The target is an IS110-like N-terminal domain-containing transposase protein from Actinomycetes, and the sequence used may be just one domain of it. The binder is a nanobody of 118 residues. Both chains are numbered sequentially, without an antibody numbering scheme.

Target sequence: MFYVGIDVHRKRSQVAVIDQDGQVLANRNVPNGVEPILKVIGGLPPGTPAASGAAYGTSWLVELLEDYGFAPHLVHPSRCKVIASARLKNDKAGAAILGQLLRADLLPEA

Starting nanobody: QVQLVESGGGLVRPGGSLRLSCAASGSIPRLILMGWYRQAPGKQRELVARITKRGITFYADSVKGRFTISRDNAKNAVYLQMNSLKPEDTAVYYCNAVQSSRTRVEYWGQGTQVTVSS

This is the structural model for those sequences.
Amino acid sequence: MFYVGIDVHRKRSQVAVIDQDGQVLANRNVPNGVEPILKVIGGLPPGTPAASGAAYGTSWLVELLEDYGFAPHLVHPSRCKVIASARLKNDKAGAAILGQLLRADLLPEA
Amino acid sequence: QVQLVESGGGLVRPGGSLRLSCAASGSIPRLILMGWYRQAPGKQRELVARITKRGITFYADSVKGRFTISRDNAKNAVYLQMNSLKPEDTAVYYCNAVQSSRTRVEYWGQGTQVTVSS
């Protein structure tokens, strides 16, 4: 089973893929958009949960995830100190913490 | 219930082409994904290609540039054009469809054999 963390920024997204044991299999910085994100996650099984640090204007990502059979989970990073802290460290930490909290069933969802 | 029926498999020489077809029938729900998987003897089933209802595609690296997936939403059909076939493409090819629902229900065809050999 896999878990996806996606942290969307103004022009780019950070995408992390985590296995059931918490191993980070990929953590990539890609342009915003359907094709770049599917390049990282498009081979994952339908129903794969995907957490996003939601920001205003990310409805396109939710639509993509639903259309491609993922299970989207949204969280506002400002409501969780662990997520906010990781995002301030760097983009890779932000995407990874979303995926790890999702894997551990600890994601504070909106 | 959805039934998926594949056709178009067969024997072909290396470098040749085949076109696989799959049609959904029965009480067809909204299908968000359609695609093709393959399984060679003694190997795990692997994803070959997927296509969304809006036409967004994904291909396994091993087939990228050689295979093309397409979809006819009016017919609830998906196609796989396979060009430049290699012996390693030999497998049973399975049609797959995913229902638009909270549970993400998957449907599978019975498979069609593709054999690439001299």

The site on the target comprises helical residues (V34, L38, K39, E63, L64, E66, D67 and Y68), a loop running from G42 to G47, and G69 in another loop. It combines hydrophobic side chains, an acidic patch and glycines that leave the backbone accessible. All structures and binding outcomes here are computed, and none has been measured. Each mutant is made from, and compared with, the working design, the highest-ranked nanobody up to that point.

## Mutant 1: R104->D

R104->D in CDR3 is predicted to bind more weakly. The arginine lies against target G47 and G69 and hydrogen bonds to the backbone of G69 and F70. Aspartate only grazes P46, G47 and G69, and the hydrogen bonds disappear. Its short reach and negative charge probably suit this stretch poorly, so R104 stays.

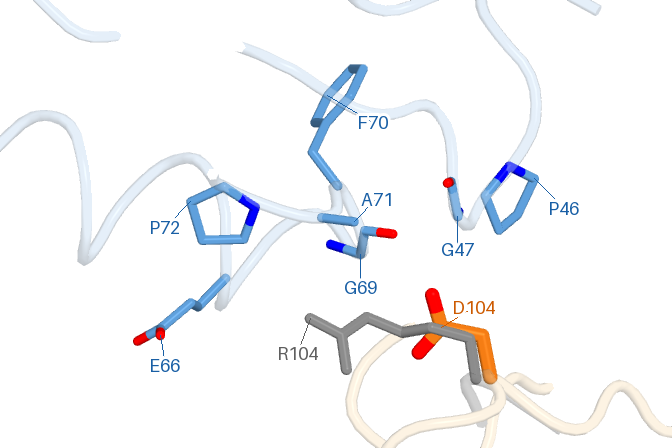
R104->D near target P46, G47, G69 and F70, with the old side chain in gray, the new one in orange and target residues in blue. Each close-up shows one of several predicted models, with close polar atoms joined by dashes; the text follows the consensus of the predictions, so the two can differ.

## Mutant 2: F58->I

With F58->I in CDR2, predicted affinity decreases sharply. The phenylalanine rests against target G42, G43 and Y68, whereas the mutant yields no reliable model of the complex. A flat ring can lie close to glycine backbone, which branched isoleucine probably cannot match.

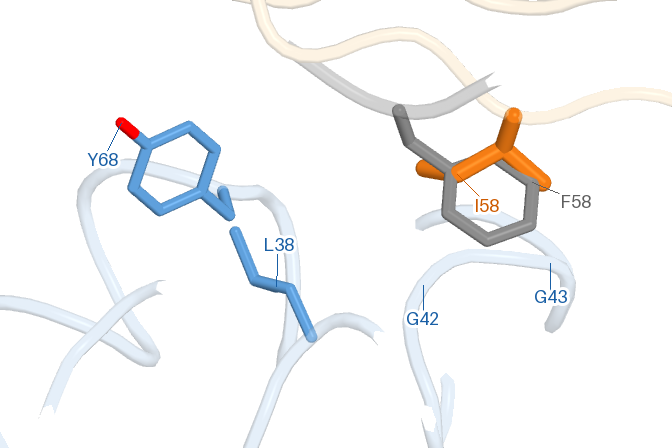
F58->I beside target L38, G42, G43 and Y68.

## Mutant 3: I56->Q

I56->Q in CDR2 is predicted to bind more tightly and becomes the working design. Both side chains contact target V34, and nanobody R50 loses its contact with target P46. These contacts do not explain the gain, although a flexible, polar-tipped side chain may suit a position near both hydrophobic and acidic residues.

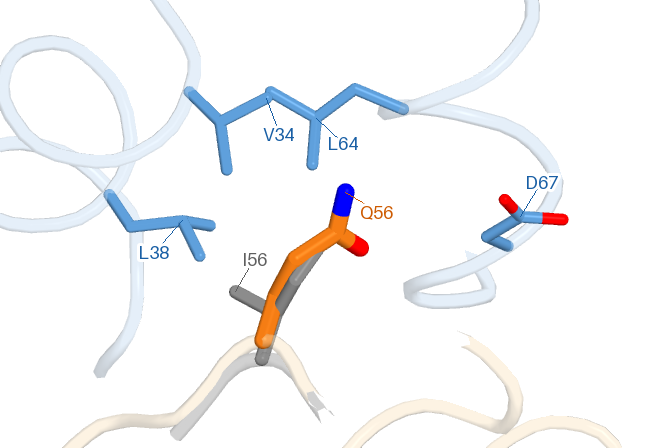
I56->Q among target V34, L38, L64 and D67.

## Mutant 4: F58->L

F58->L ranks far lower. The ring covers target G42 and G43 in the working design, and with leucine the complex cannot be placed with confidence. Since leucine and isoleucine are both hydrophobic, the position appears to need aromatic shape as well.

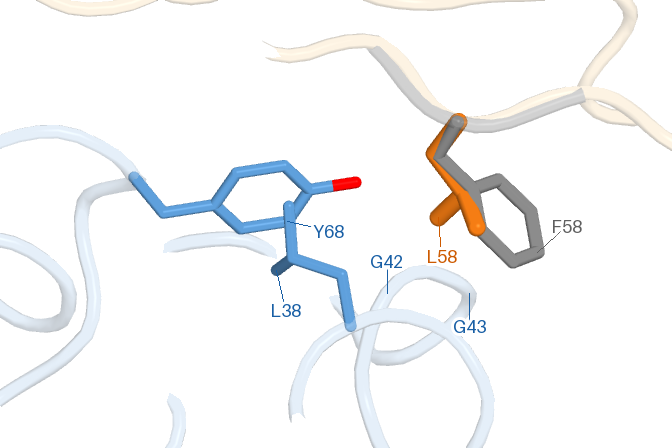
F58->L laid onto the earlier design's pose, near target G42, G43 and Y68.

## Mutant 5: R50->Y and V98->I

Combining R50->Y in CDR2 with V98->I in CDR3 makes predicted affinity much lower. R50 hydrogen bonds to the backbone of target G42 and L44 and leans on Y68, while V98 touches P46. No dependable binding geometry emerges for the mutant. Tyrosine cannot reproduce arginine's spread of hydrogen bond donors, but the effects of the two mutations are not separated.

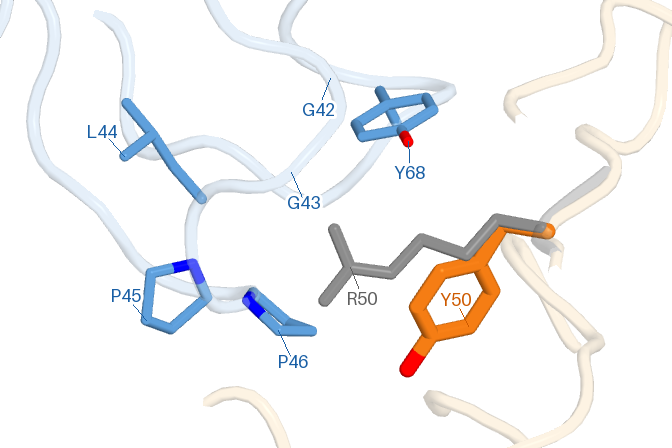
R50->Y laid onto the earlier design's pose, near target G42, L44, P46 and Y68.

## Mutant 6: I32->P

I32->P in CDR1 is predicted to bind far worse. Isoleucine sits against target D67, which proline hardly reaches. Elsewhere, nanobody R104 loses its packing against G69, and R50 regains contact with P46. Proline restricts the backbone and lacks an amide hydrogen, so it may also distort CDR1.

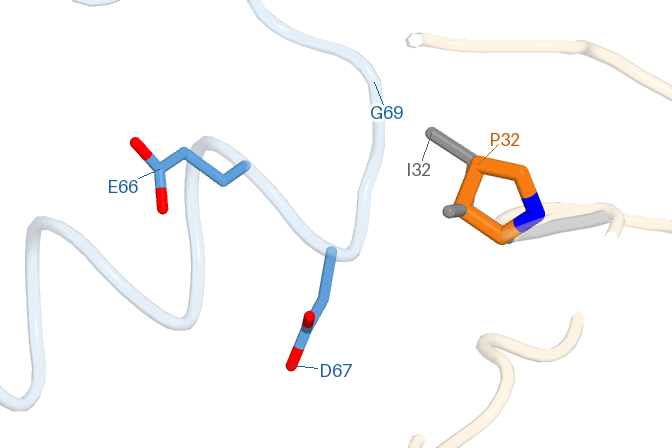
I32->P near target E66, D67 and G69.

## Mutant 7: Q56->V

Predicted affinity falls steeply with Q56->V. Valine keeps the contact with target V34, and nanobody R50 again touches P46, so the contacts offer little explanation. Valine and isoleucine both branch next to the backbone and both rank below glutamine, suggesting a preference for an unbranched or polar side chain.

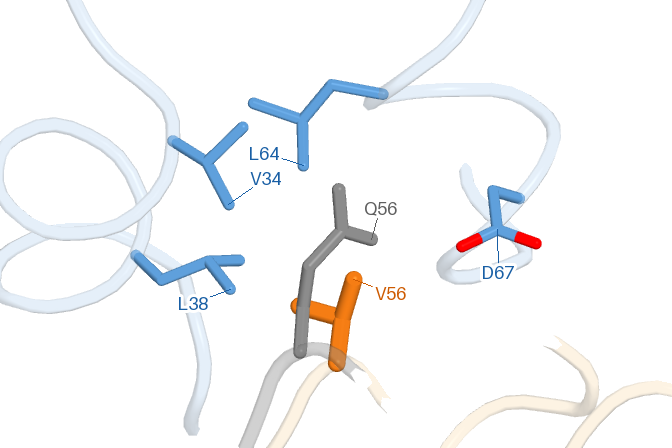
Q56->V among target V34, L38, L64 and D67.

## Mutant 8: T52->S

T52->S in CDR2 increases predicted affinity and is carried forward. Serine retains threonine's contacts with target D67 and Y68, while nanobody R50, Q56 and F58 gain backbone hydrogen bonds to Y68. Removing the methyl group plausibly lets CDR2 settle more closely around this tyrosine.

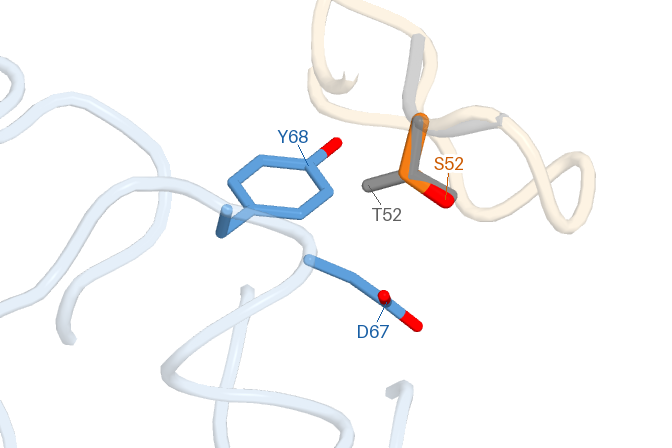
T52->S next to target D67 and Y68.

## Mutant 9: V105->I

V105->I in CDR3 leaves predicted affinity essentially unchanged. Neither residue makes a lasting contact with the target, so the extra methylene has little to act on. The working design keeps valine.

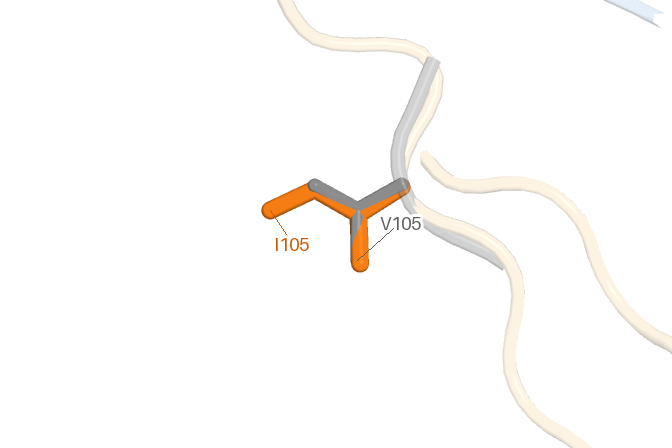
V105->I, with no target residue close enough to be drawn.

## Mutant 10: S52->R

S52->R is predicted to bind much more weakly. Serine fits against target D67 and Y68, but arginine leaves the model without a credible docking arrangement. Although D67 offers an opposite charge, the space is probably too tight, consistent with serine ranking above threonine.

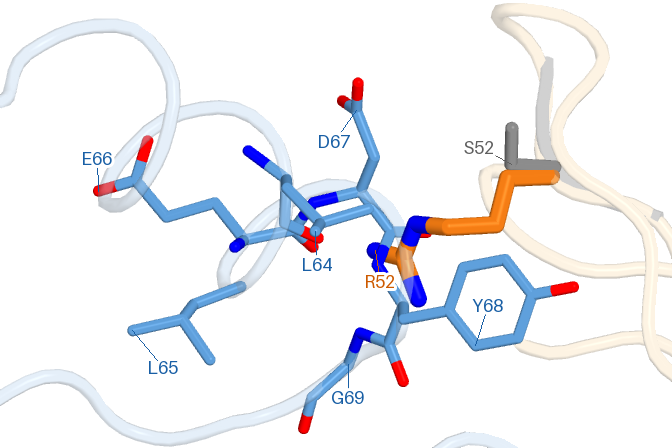
S52->R laid onto the earlier design's pose, near target L64, D67 and Y68.

## Mutant 11: R50->F

The R50->F mutant ranks far below the working design. Arginine hydrogen bonds to the backbone of target G42 and L44 and engages Y68 through packing and a backbone hydrogen bond. With phenylalanine, whose ring has no donors for the loop, the position of the nanobody becomes uncertain. Changing R50 alone is thus enough for a large predicted loss, and may also account for mutant 5.

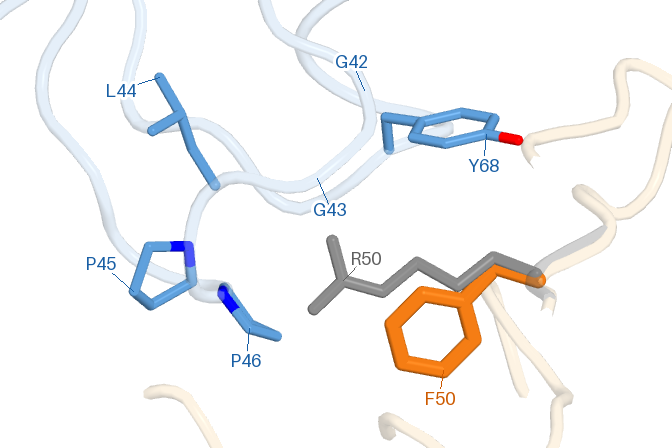
R50->F laid onto the earlier design's pose, near target G42, L44, P46 and Y68.

## Mutant 12: R54->N

For R54->N in CDR2, predicted affinity is far lower. Arginine lies along target E63 and D67 and forms salt bridges with both, whereas asparagine keeps only a hydrogen bond to D67. The acidic patch appears to call for a long, positively charged side chain.

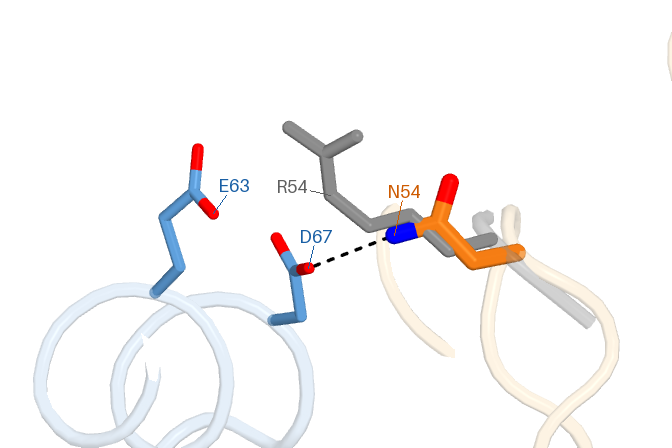
R54->N facing target E63 and D67.

## Mutant 13: R104->V and V105->I

Together, R104->V and V105->I in CDR3 rank about level with the working design, and neither is adopted. V104 keeps arginine's contacts with target P46 and G47 but gives up G69 and the hydrogen bonds to the G69 and F70 backbone. Position 105 still has no persistent contact. Those hydrogen bonds therefore seem dispensable, and the loss with aspartate more likely reflects its charge or poor packing.

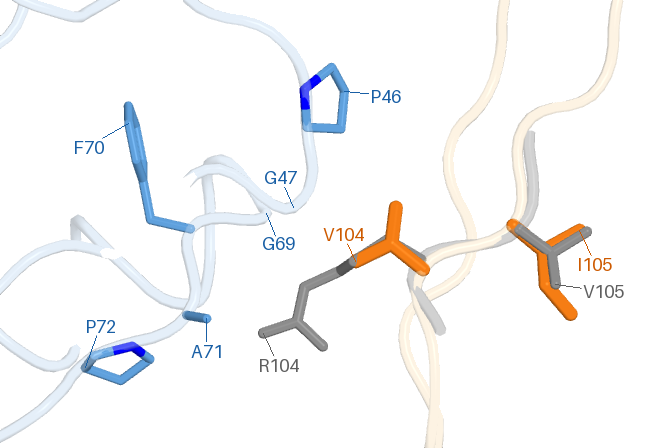
R104->V and V105->I, shown with target P46, G47, G69 and F70.

## Mutant 14: P29->E and R104->V

Pairing P29->E in CDR1 with R104->V is predicted to bind better, and both mutations enter the working design. Neither proline nor glutamate at position 29 contacts the target consistently. V104 touches target P46 and G69 but loses arginine's G47 contact and hydrogen bonds, and nanobody R50 loses its backbone hydrogen bond to Y68. The contacts do not account for the improvement. An indirect effect of E29 is possible, but neither mutation is tested alone.

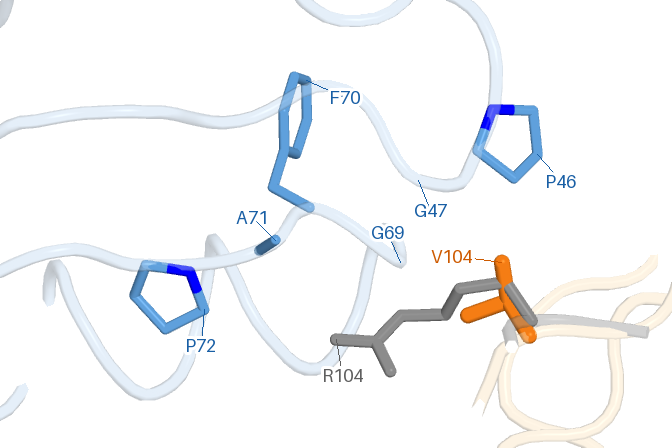
R104->V near target P46, G47, G69 and F70.

## Mutant 15: I32->T and Q56->I

With I32->T in CDR1 and Q56->I in CDR2, predicted affinity decreases. T32 only brushes target D67, against which isoleucine sits firmly. I56 keeps the V34 contact and the backbone hydrogen bond to Y68, and adds packing against Y68. Elsewhere in the nanobody, S52 gains a hydrogen bond to D67, R54 loses its salt bridge to D67, and V104 shifts from G69 to G47. The decline agrees with earlier results at both positions and cannot be assigned to either.

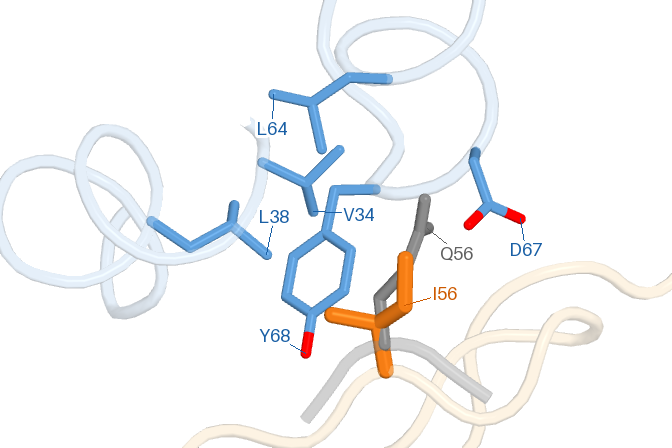
Q56->I among target V34, L38, L64, D67 and Y68.

## Mutant 16: F58->Y

F58->Y is predicted to bind about as tightly as the working design, which keeps phenylalanine. Tyrosine preserves the contacts with target G42, G43 and Y68, including the backbone hydrogen bond to Y68. Its hydroxyl adds no evident interaction, supporting the inference that the ring is what matters.

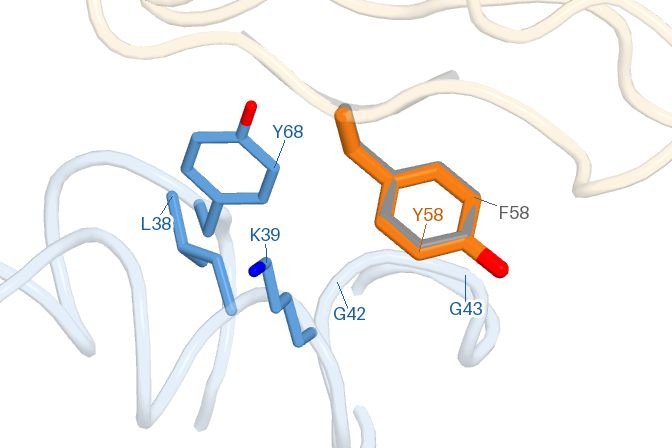
F58->Y beside target K39, G42, G43 and Y68.

## Final design and target preferences

The best design overall is mutant 14, which carries P29->E, T52->S, I56->Q and R104->V. It is predicted to bind far more tightly than the starting nanobody, and its interface is modelled with confidence.

Final nanobody: QVQLVESGGGLVRPGGSLRLSCAASGSIERLILMGWYRQAPGKQRELVARISKRGQTFYADSVKGRFTISRDNAKNAVYLQMNSLKPEDTAVYYCNAVQSSRTVVEYWGQGTQVTVSS

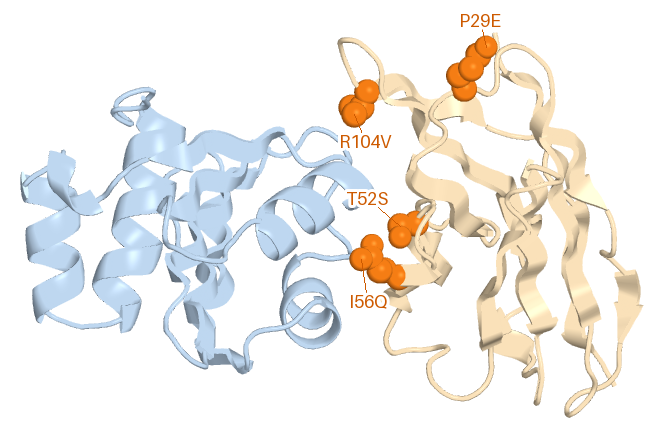
The whole final complex, with the target in pale blue, the nanobody in pale orange and side chains that differ from the start as orange spheres.

The predictions favor an interface carried by CDR2 and centered on target Y68. They call for arginine at nanobody position 50 to hydrogen bond to the G42 and L44 backbone, arginine at 54 to pair with E63 and D67, and an aromatic ring at 58 to cover G42 and G43. Small serine is preferred at 52, beside Y68, and glutamine at 56, beside V34. Outside CDR2, isoleucine is favored at 32 against D67, while position 104 accepts arginine or valine near P46. Nanobody L33, L47, V98 and E106 also touch the target, but their individual roles are untested.

The same predictions argue against aromatic residues at 50, bulk at 52, a short neutral side chain at 54, isoleucine or valine at 56, aliphatic residues at 58, proline at 32 and aspartate at 104.